The surface this binder covers on a bacterial polyketide cyclase is a patch of aromatic and aliphatic side chains, supplied by both helices and strands and bordered by loops and charged residues. The binder is a 78-residue miniprotein whose first helix lies across the patch while its second touches the edge. All structures and changes in binding described here are computational predictions, and none has been checked by experiment.

Target sequence: MSIFEIAEHFFKACESGEGWDGCAKYCIPDATFSAEASGLDALGTLKEYADWMGDLYDNVSSASYKIKGFAADETRDTVLAYAVFSATPKNKEKTFSTNYVYSIEFNGEQIIHVTKIWNDGYKIWND

Starting binder sequence: SDEEEAAYDFMVAMYQTLIKHLARNIEEAKQEIAALLASGDGERNPEELRRKRRRLARLETRLANLIREYARFLERNQ

This is the structural model for those sequences.
């Protein structure tokens, strides 16, 4: 499988809230995670992040994602994903949606690091 | 605005989920250390015990920082 195909499988598992149980087969066991997003920099391993995504699905009444762009850079062993995440917190009526980016880095056919970038303040500060 | 309210509500949910997630990871780390000590494996592999204790300390620091960040978020954005 190409890194593009592996990253697509990983992205579906992660963003569907399957947790590390669904993501681990695409990753080295100690894969790392970093974020340029408020709060998420408390998560240091990809396992911690994937399991948190699963917990998030338990705390919203609905969630979904839509891929807007997905591209492999084979020279740099990296796949970039551009997507929209939408979620409605439990006991709330309004859905939050935001664009975000993952950088998914590989060694061979295994994911070794994911960076998540989103502008957590844009919607709050945008009068 | 509706977008600002939705973003605020989601960020509250995100922070609360993160805090609960880290708290659970801390409890699991404590239980792993307790099991290692109870079995005597900590004496046989003191490096593993030290690594687990360092991880627990890092998790506790991350949770404390996250709680302060959440409090600042609440004060700033109400």
């Amino acid at each position: 499988m190409s890194i593009f195909e592996i990253a697509e499988h990983f992205f579906k598992a992660c963003e569907s809230g399957e947790g590390w149980d669904g993501c681990a087969k695409y990753c080295i066991p100690d894969a790392t995670f970093s974020a340029e997003a408020s709060g998420l920099d408390a998560l240091g391993t990809l396992k911690e992040y994937a399991d948190w995504m699963g917990d998030l699905y338990d705390n919203v009444s609905s969630a979904s994602y839509k891929i807007k762009g997905f591209a492999a850079d084979e020279t740099r062993d990296t796949v970039l994903a551009y997507a929209v995440f939408s979620a409605t917190p439990k006991n709330k009526e309004k859905t939050f949606s935001t664009n975000y980016v993952y950088s998914i880095e590989f060694n061979g056919e295994q994911i070794i690091h994911v960076t998540k970038i989103w502008n957590d303040g844009y919607k709050i500060w945008n009068d | 605005s509706d977008e600002e309210e939705a973003a605020y509500d989601f960020m509250v949910a995100m922070y609360q989920t993160l805090i609960k997630h880290l708290a659970r990871n801390i409890e699991e780390a404590k239980q792993e250390i307790a099991a290692l000590l109870a079995s005597g494996d900590g004496e046989r592999n003191p490096e593993e015990l030290r690594r687990k204790r360092r991880r627990l300390a890092r998790l506790e620091t991350r949770l404390a920082n996250l709680i302060r960040e959440y409090a600042r978020f609440l004060e700033r954005n109400q």

Each variant changes binder residues in the incumbent, the best design so far, and is compared with it.

The first variant, Ala7→Trp/Met14→Gln/Arg55→Tyr, ranks higher than the starting design. Trp7 keeps alanine's contacts with target Phe96 and Ile124, reaches target Gly121, and hydrogen-bonds to the backbone of target Asp120. Gln14 stays against target Leu40 and Trp52, exchanging methionine's contact with target Trp118 for a hydrogen bond to the backbone of target Ser38. On the second helix, Tyr55 replaces a salt bridge to target Glu48 with a hydrogen bond. The new bonds to loop backbone may anchor the first helix, although no change can be credited alone. All three carry forward.

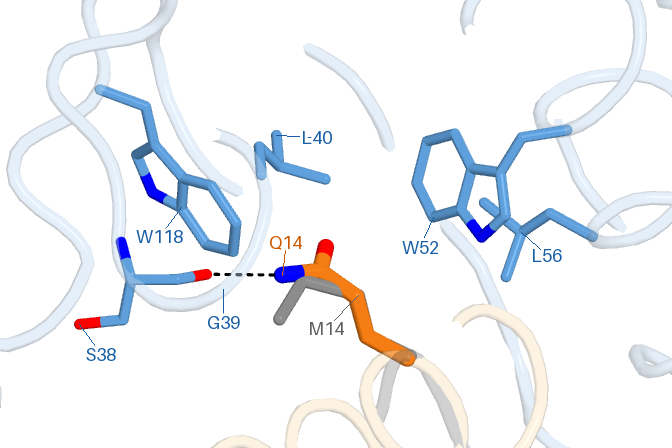
Met14→Gln is shown with the old side chain in gray, the new one in orange, and target residues including Ser38, Leu40 and Trp52 in blue. Dashes in these pictures mark polar contacts in a single prediction; the discussion ignores those that don't recur across predictions.

Asp2→Glu/Arg62→Lys leaves the ranking about the same. Both changes conserve charge. Glu2 retains the salt bridge to target Lys94, while Lys62 still touches target Ala42 and adds a hydrogen bond to the backbone of target Asp41. That bond brings no evident benefit, and the incumbent stays.

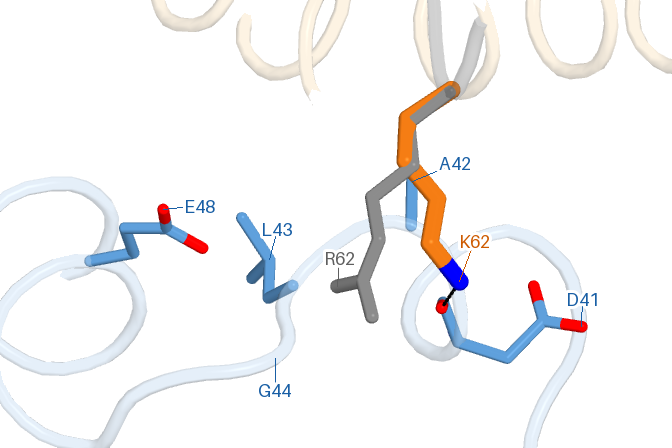
Arg62→Lys is shown beside target Asp41, Ala42 and Glu48.

Thr17→Leu/Glu69→Tyr is predicted to impair binding severely. Leu17 remains against target Trp52 and Asp55 and reaches target Leu56, but cannot make threonine's hydrogen bond to target Asn59. Tyr69 loses glutamate's hydrogen bond to the backbone of target Gly39 and only grazes that loop. Binder Gln14 and His21 also lose their bonds to target backbone, suggesting that the pair disturbs how the binder sits.

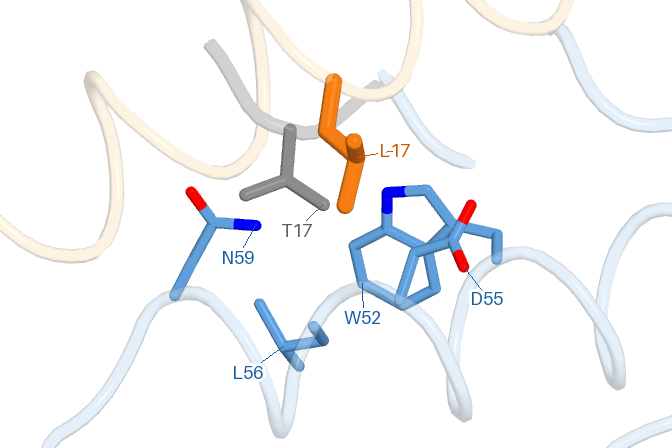
Thr17→Leu is shown with target Trp52, Asp55, Leu56 and Asn59.

With Gln14→Met/Leu18→Pro, the design ranks far lower. It cannot be placed reliably on the target, so its contacts are unknown. In the incumbent, Leu18 nestles among target Gly39, Leu40, Leu43 and Trp52. Methionine was already accommodated at position 14 in the starting design, making proline the likelier culprit: it lacks a backbone amide hydrogen and tends to break a helix when placed mid-way along it.

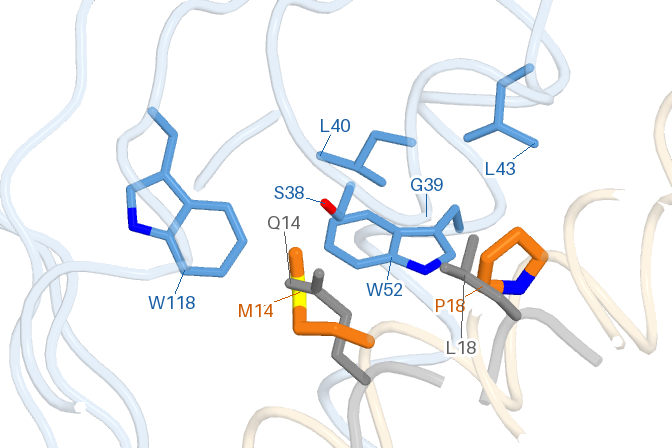
Gln14→Met/Leu18→Pro is shown near target Ser38, Leu40, Leu43 and Trp52.

Phe10→Trp/Leu18→Gly/Arg24→Phe also ranks far lower, with no trustworthy bound structure. The incumbent's Phe10 fills a hydrophobic site formed by target Leu56, Phe85, Ala87, Phe96 and Trp118, where tryptophan may be too large. Gly18 removes the leucine side chain, and Phe24 cannot keep arginine's salt bridge to target Asp55. Any of these could contribute.

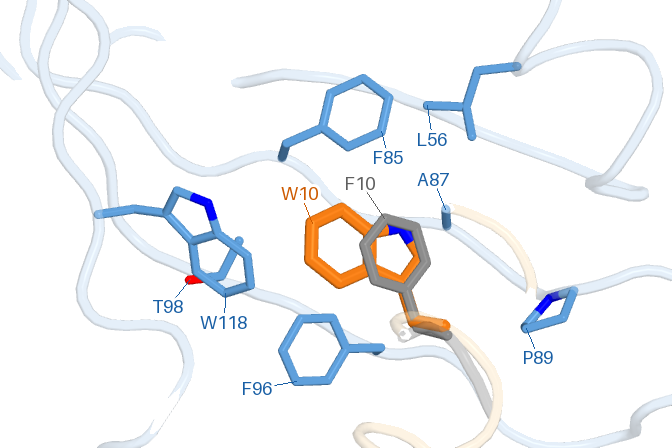
Phe10→Trp is shown among target Leu56, Phe85, Ala87, Phe96 and Trp118.

Predicted binding falls sharply with Gln14→Arg/Leu66→Trp, and the binder's placement is uncertain. Gln14 had bonded to the backbone of target Ser38 beside target Leu40 and Trp52, a setting that may not accept a long, charged side chain. Leu66 had rested against target Gly39 and Ala42, where an indole ring could crowd the interface.

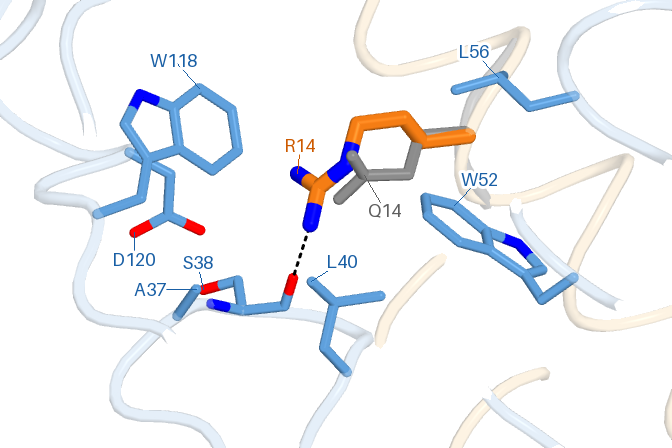
Gln14→Arg is shown with target Ser38, Leu40, Trp52 and Trp118.

Glu3→Asp/Glu5→Met/Asn77→His ranks level with the incumbent and is not kept. Near the binder's ends, Glu3 and Asn77 had only brushed target Ile124 and Trp125, respectively, while Glu5 formed a salt bridge with target Lys94. None of the replacements keeps a lasting contact. The bridge seems dispensable, as solvent-exposed ion pairs often are.

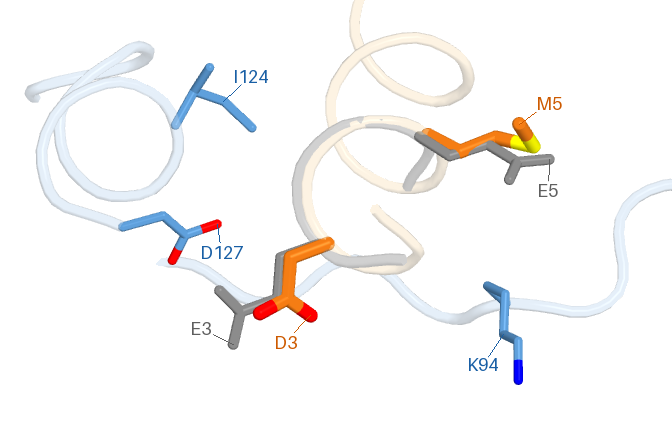
Glu3→Asp/Glu5→Met is shown with target Lys94, Ile124 and Asp127.

Glu5→Gln/Ala6→Pro makes little difference to predicted binding. Position 5 again loses its salt bridge, and Pro6 touches target Lys94 and Phe96 as alanine did. Proline is probably tolerated here because it lies near the start of the helix, where it disrupts less backbone hydrogen bonding. The incumbent is unchanged.

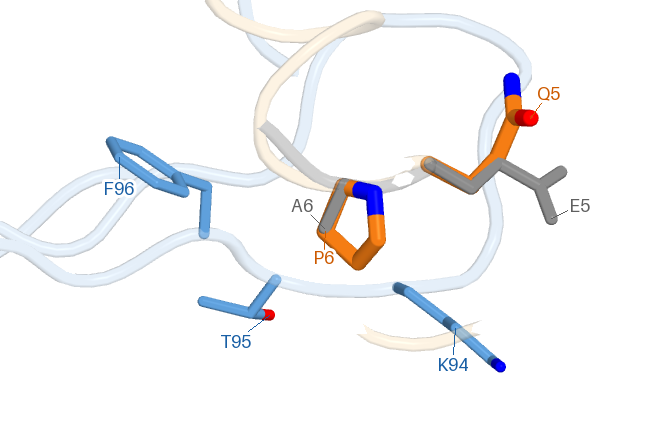
Glu5→Gln/Ala6→Pro is shown beside target Lys94, Thr95 and Phe96.

Thr17→Ile/His21→Asp is predicted to improve binding. Ile17 gives up the hydrogen bond to target Asn59 but still touches that residue, along with target Trp52 and Asp55, and adds target Leu56. Asp21 loses histidine's hydrogen bonds to target Asp55 and the backbone of target Glu48. It stays against target Trp52 but puts a negative charge beside target Asp55, so its contacts do not explain a gain. Better hydrophobic packing at position 17 may outweigh these costs, although leucine reached the same target leucine in the much lower-ranked variant containing Tyr69. Both changes join the incumbent.

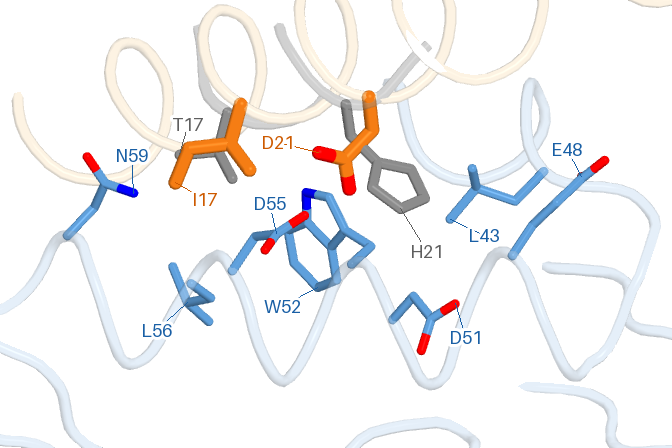
Thr17→Ile/His21→Asp is shown with target Glu48, Trp52, Asp55, Leu56 and Asn59.

Leu18→Gly/Asp21→Ala/Glu69→Phe ranks far below the new incumbent. No dependable complex emerges, leaving only the old contacts as a guide. Glycine strips away the side chain that met target Leu40, Leu43 and Trp52, alanine shortens another neighbor of that tryptophan, and the phenylalanine side chain cannot hydrogen-bond to the backbone of target Gly39.

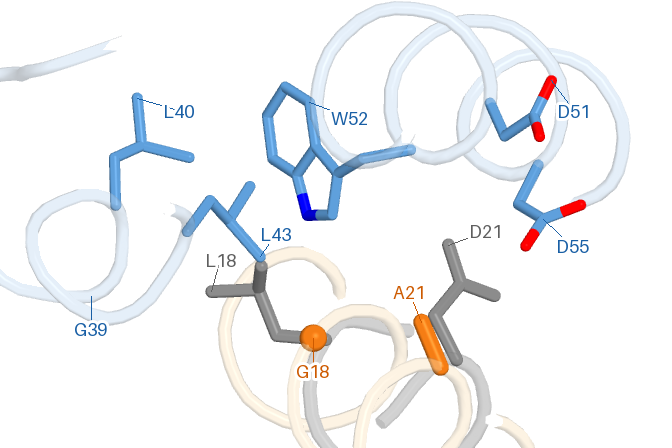
Leu18→Gly/Asp21→Ala is shown near target Leu40, Leu43, Trp52 and Asp55.

For Ala13→Tyr/Asp21→Arg/Leu66→His, the prediction is much weaker binding, again without a reliable placement. Ala13 had only skimmed target Pro89, but that need not mean there is room for tyrosine. His66 brings a polar ring to where leucine met target Gly39 and Ala42. Arg21 might be expected to complement target Asp55, yet any such attraction fails to rescue this combination.

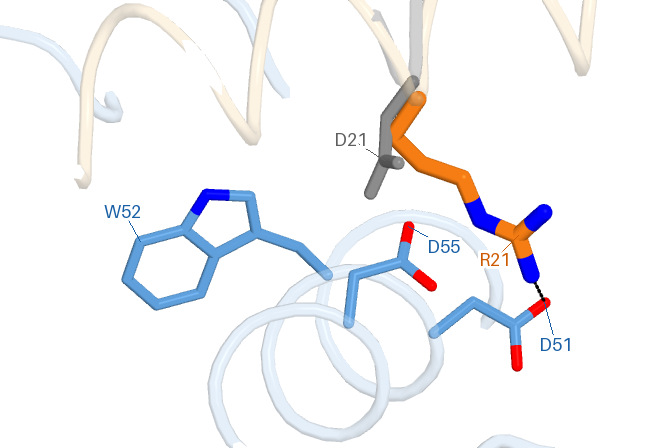
Asp21→Arg is shown beside target Asp51, Trp52 and Asp55.

Glu3→Asp/Leu18→Ala ranks far lower. Asp3 trades proximity to the like-charged target Asp127 for a salt bridge with target Lys123, which looks harmless. Ala18, however, loses target Leu40 and Leu43 and scarcely reaches target Gly39 and Trp52, while binder Asp21 loses its packing too. Since Asp3 was tolerated earlier, the loss of leucine's hydrophobic bulk is the likely cause.

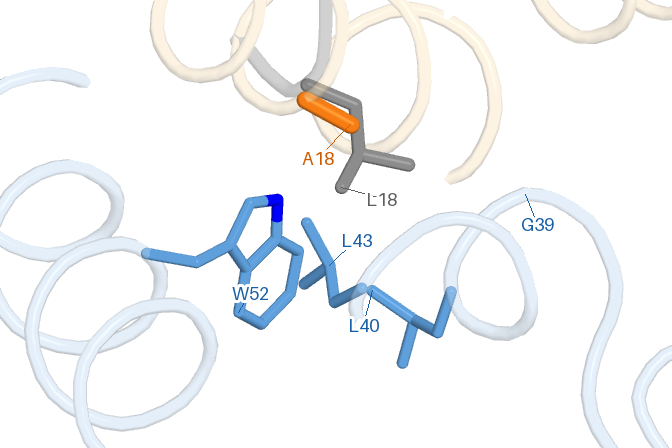
Leu18→Ala is shown with target Gly39, Leu40, Leu43 and Trp52.

Leu18→Val/Asp21→Ser/Glu69→Leu is predicted to impair binding greatly. The shorter Val18 keeps target Leu43 and Trp52 but no longer reaches target Gly39 or Leu40. Ser21 retains only a faint contact with target Asp55, and Leu69 forfeits the hydrogen bond to target Gly39. Both helices thus appear to loosen their hold on the same loop.

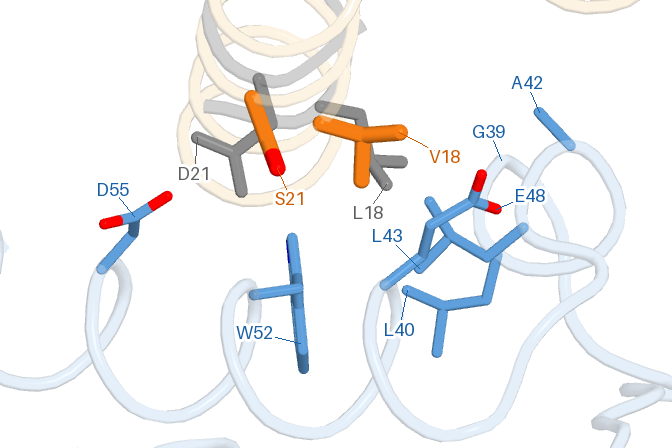
Leu18→Val/Asp21→Ser is shown among target Gly39, Leu40, Leu43, Trp52 and Asp55.

The variant Glu3→Leu/Ile17→Gly/Arg58→Lys ranks lower. Leu3 picks up a contact with target Lys123, and position 58 has no persistent contact before or after. Gly17 loses target Asp55 and Leu56 and hardly meets target Trp52 and Asn59. That lost packing, together with glycine's low helix propensity, plausibly accounts for the decline.

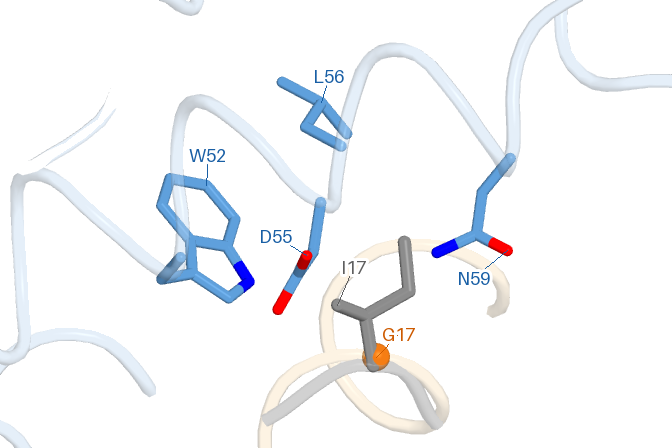
Ile17→Gly is shown with target Trp52, Asp55, Leu56 and Asn59.

With Glu3→Asp/Arg51→Lys, the ranking is essentially unchanged, so the incumbent stands. Asp3 sits near the like-charged target Asp127, as glutamate did, and neither side chain at binder position 51 engages the target consistently. This strengthens the inference that alanine caused the drop with Glu3→Asp/Leu18→Ala.

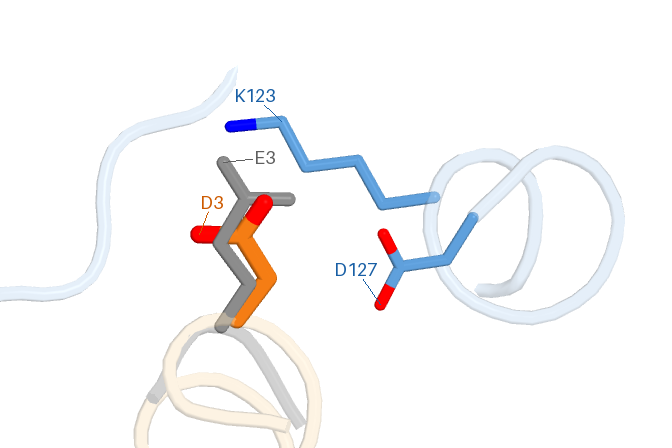
Glu3→Asp is shown near target Lys123 and Asp127.

Tyr15→Thr/Arg24→His brings a large predicted loss of binding. Thr15 gives up tyrosine's contact with target Gly39, and His24, shorter than arginine and mostly uncharged, loses the salt bridge to target Asp55. Farther away, binder Trp7 loses its hydrogen bond to target Asp120. The two original residues may steady the helix from opposite edges of the interface, though their effects cannot be separated.

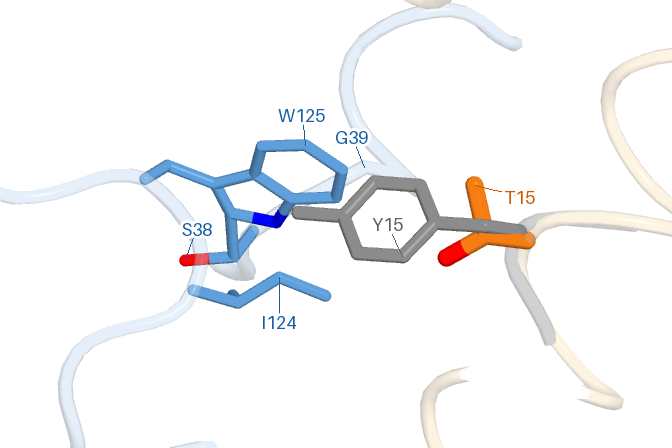
Tyr15→Thr is shown with target Ser38, Gly39, Ile124 and Trp125.

The best design overall carries Ala7→Trp/Met14→Gln/Thr17→Ile/His21→Asp/Arg55→Tyr. It ranks far higher than the start, and its interface is predicted with confidence.

Final binder sequence: SDEEEAWYDFMVAQYQILIKDLARNIEEAKQEIAALLASGDGERNPEELRRKRRYLARLETRLANLIREYARFLERNQ

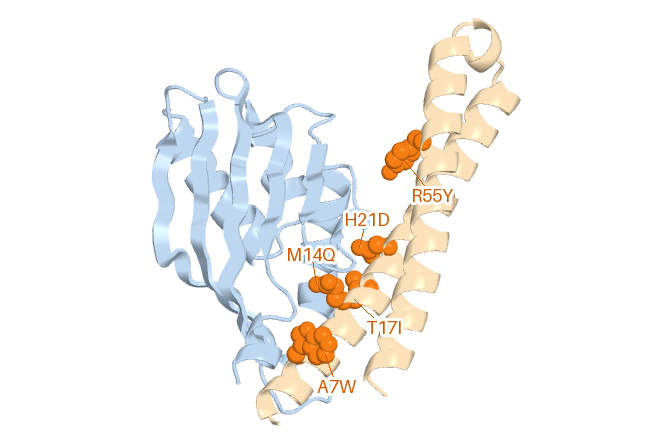
The final complex is shown with the target in pale blue, the binder in pale orange, and the side chains that differ from the start as orange spheres.

Against this target, the predictions favor an unbroken first helix with a substantial hydrophobic face: Trp7 against target Phe96 and Ile124, Phe10 among target Leu56, Phe96 and Trp118, Ile17 against target Trp52 and Leu56, and Leu18 against target Leu40, Leu43 and Trp52. The evidence is strongest for Leu18, since every variant replacing it ranks far lower.

Around that face, they favor polar side chains that bond to the target's loop backbone, with Gln14 reaching target Ser38 and Glu69 reaching target Gly39. At the edges, the favored design has Arg24 paired with target Asp55, Tyr55 bonded to target Glu48, Asp21 beside target Trp52, and Tyr15 and Leu66 against target Gly39. These preferences all come from combined changes.

The predictions argue against shrinking positions 17 and 18, putting proline or glycine mid-helix, or replacing Glu69 with a hydrophobic or aromatic residue. Less certainly, they disfavor much bulkier side chains at positions 10, 13, 14 and 66. Binder positions 2, 3, 5, 6, 51, 62 and 77 each tolerate a change but show no predicted gain from it.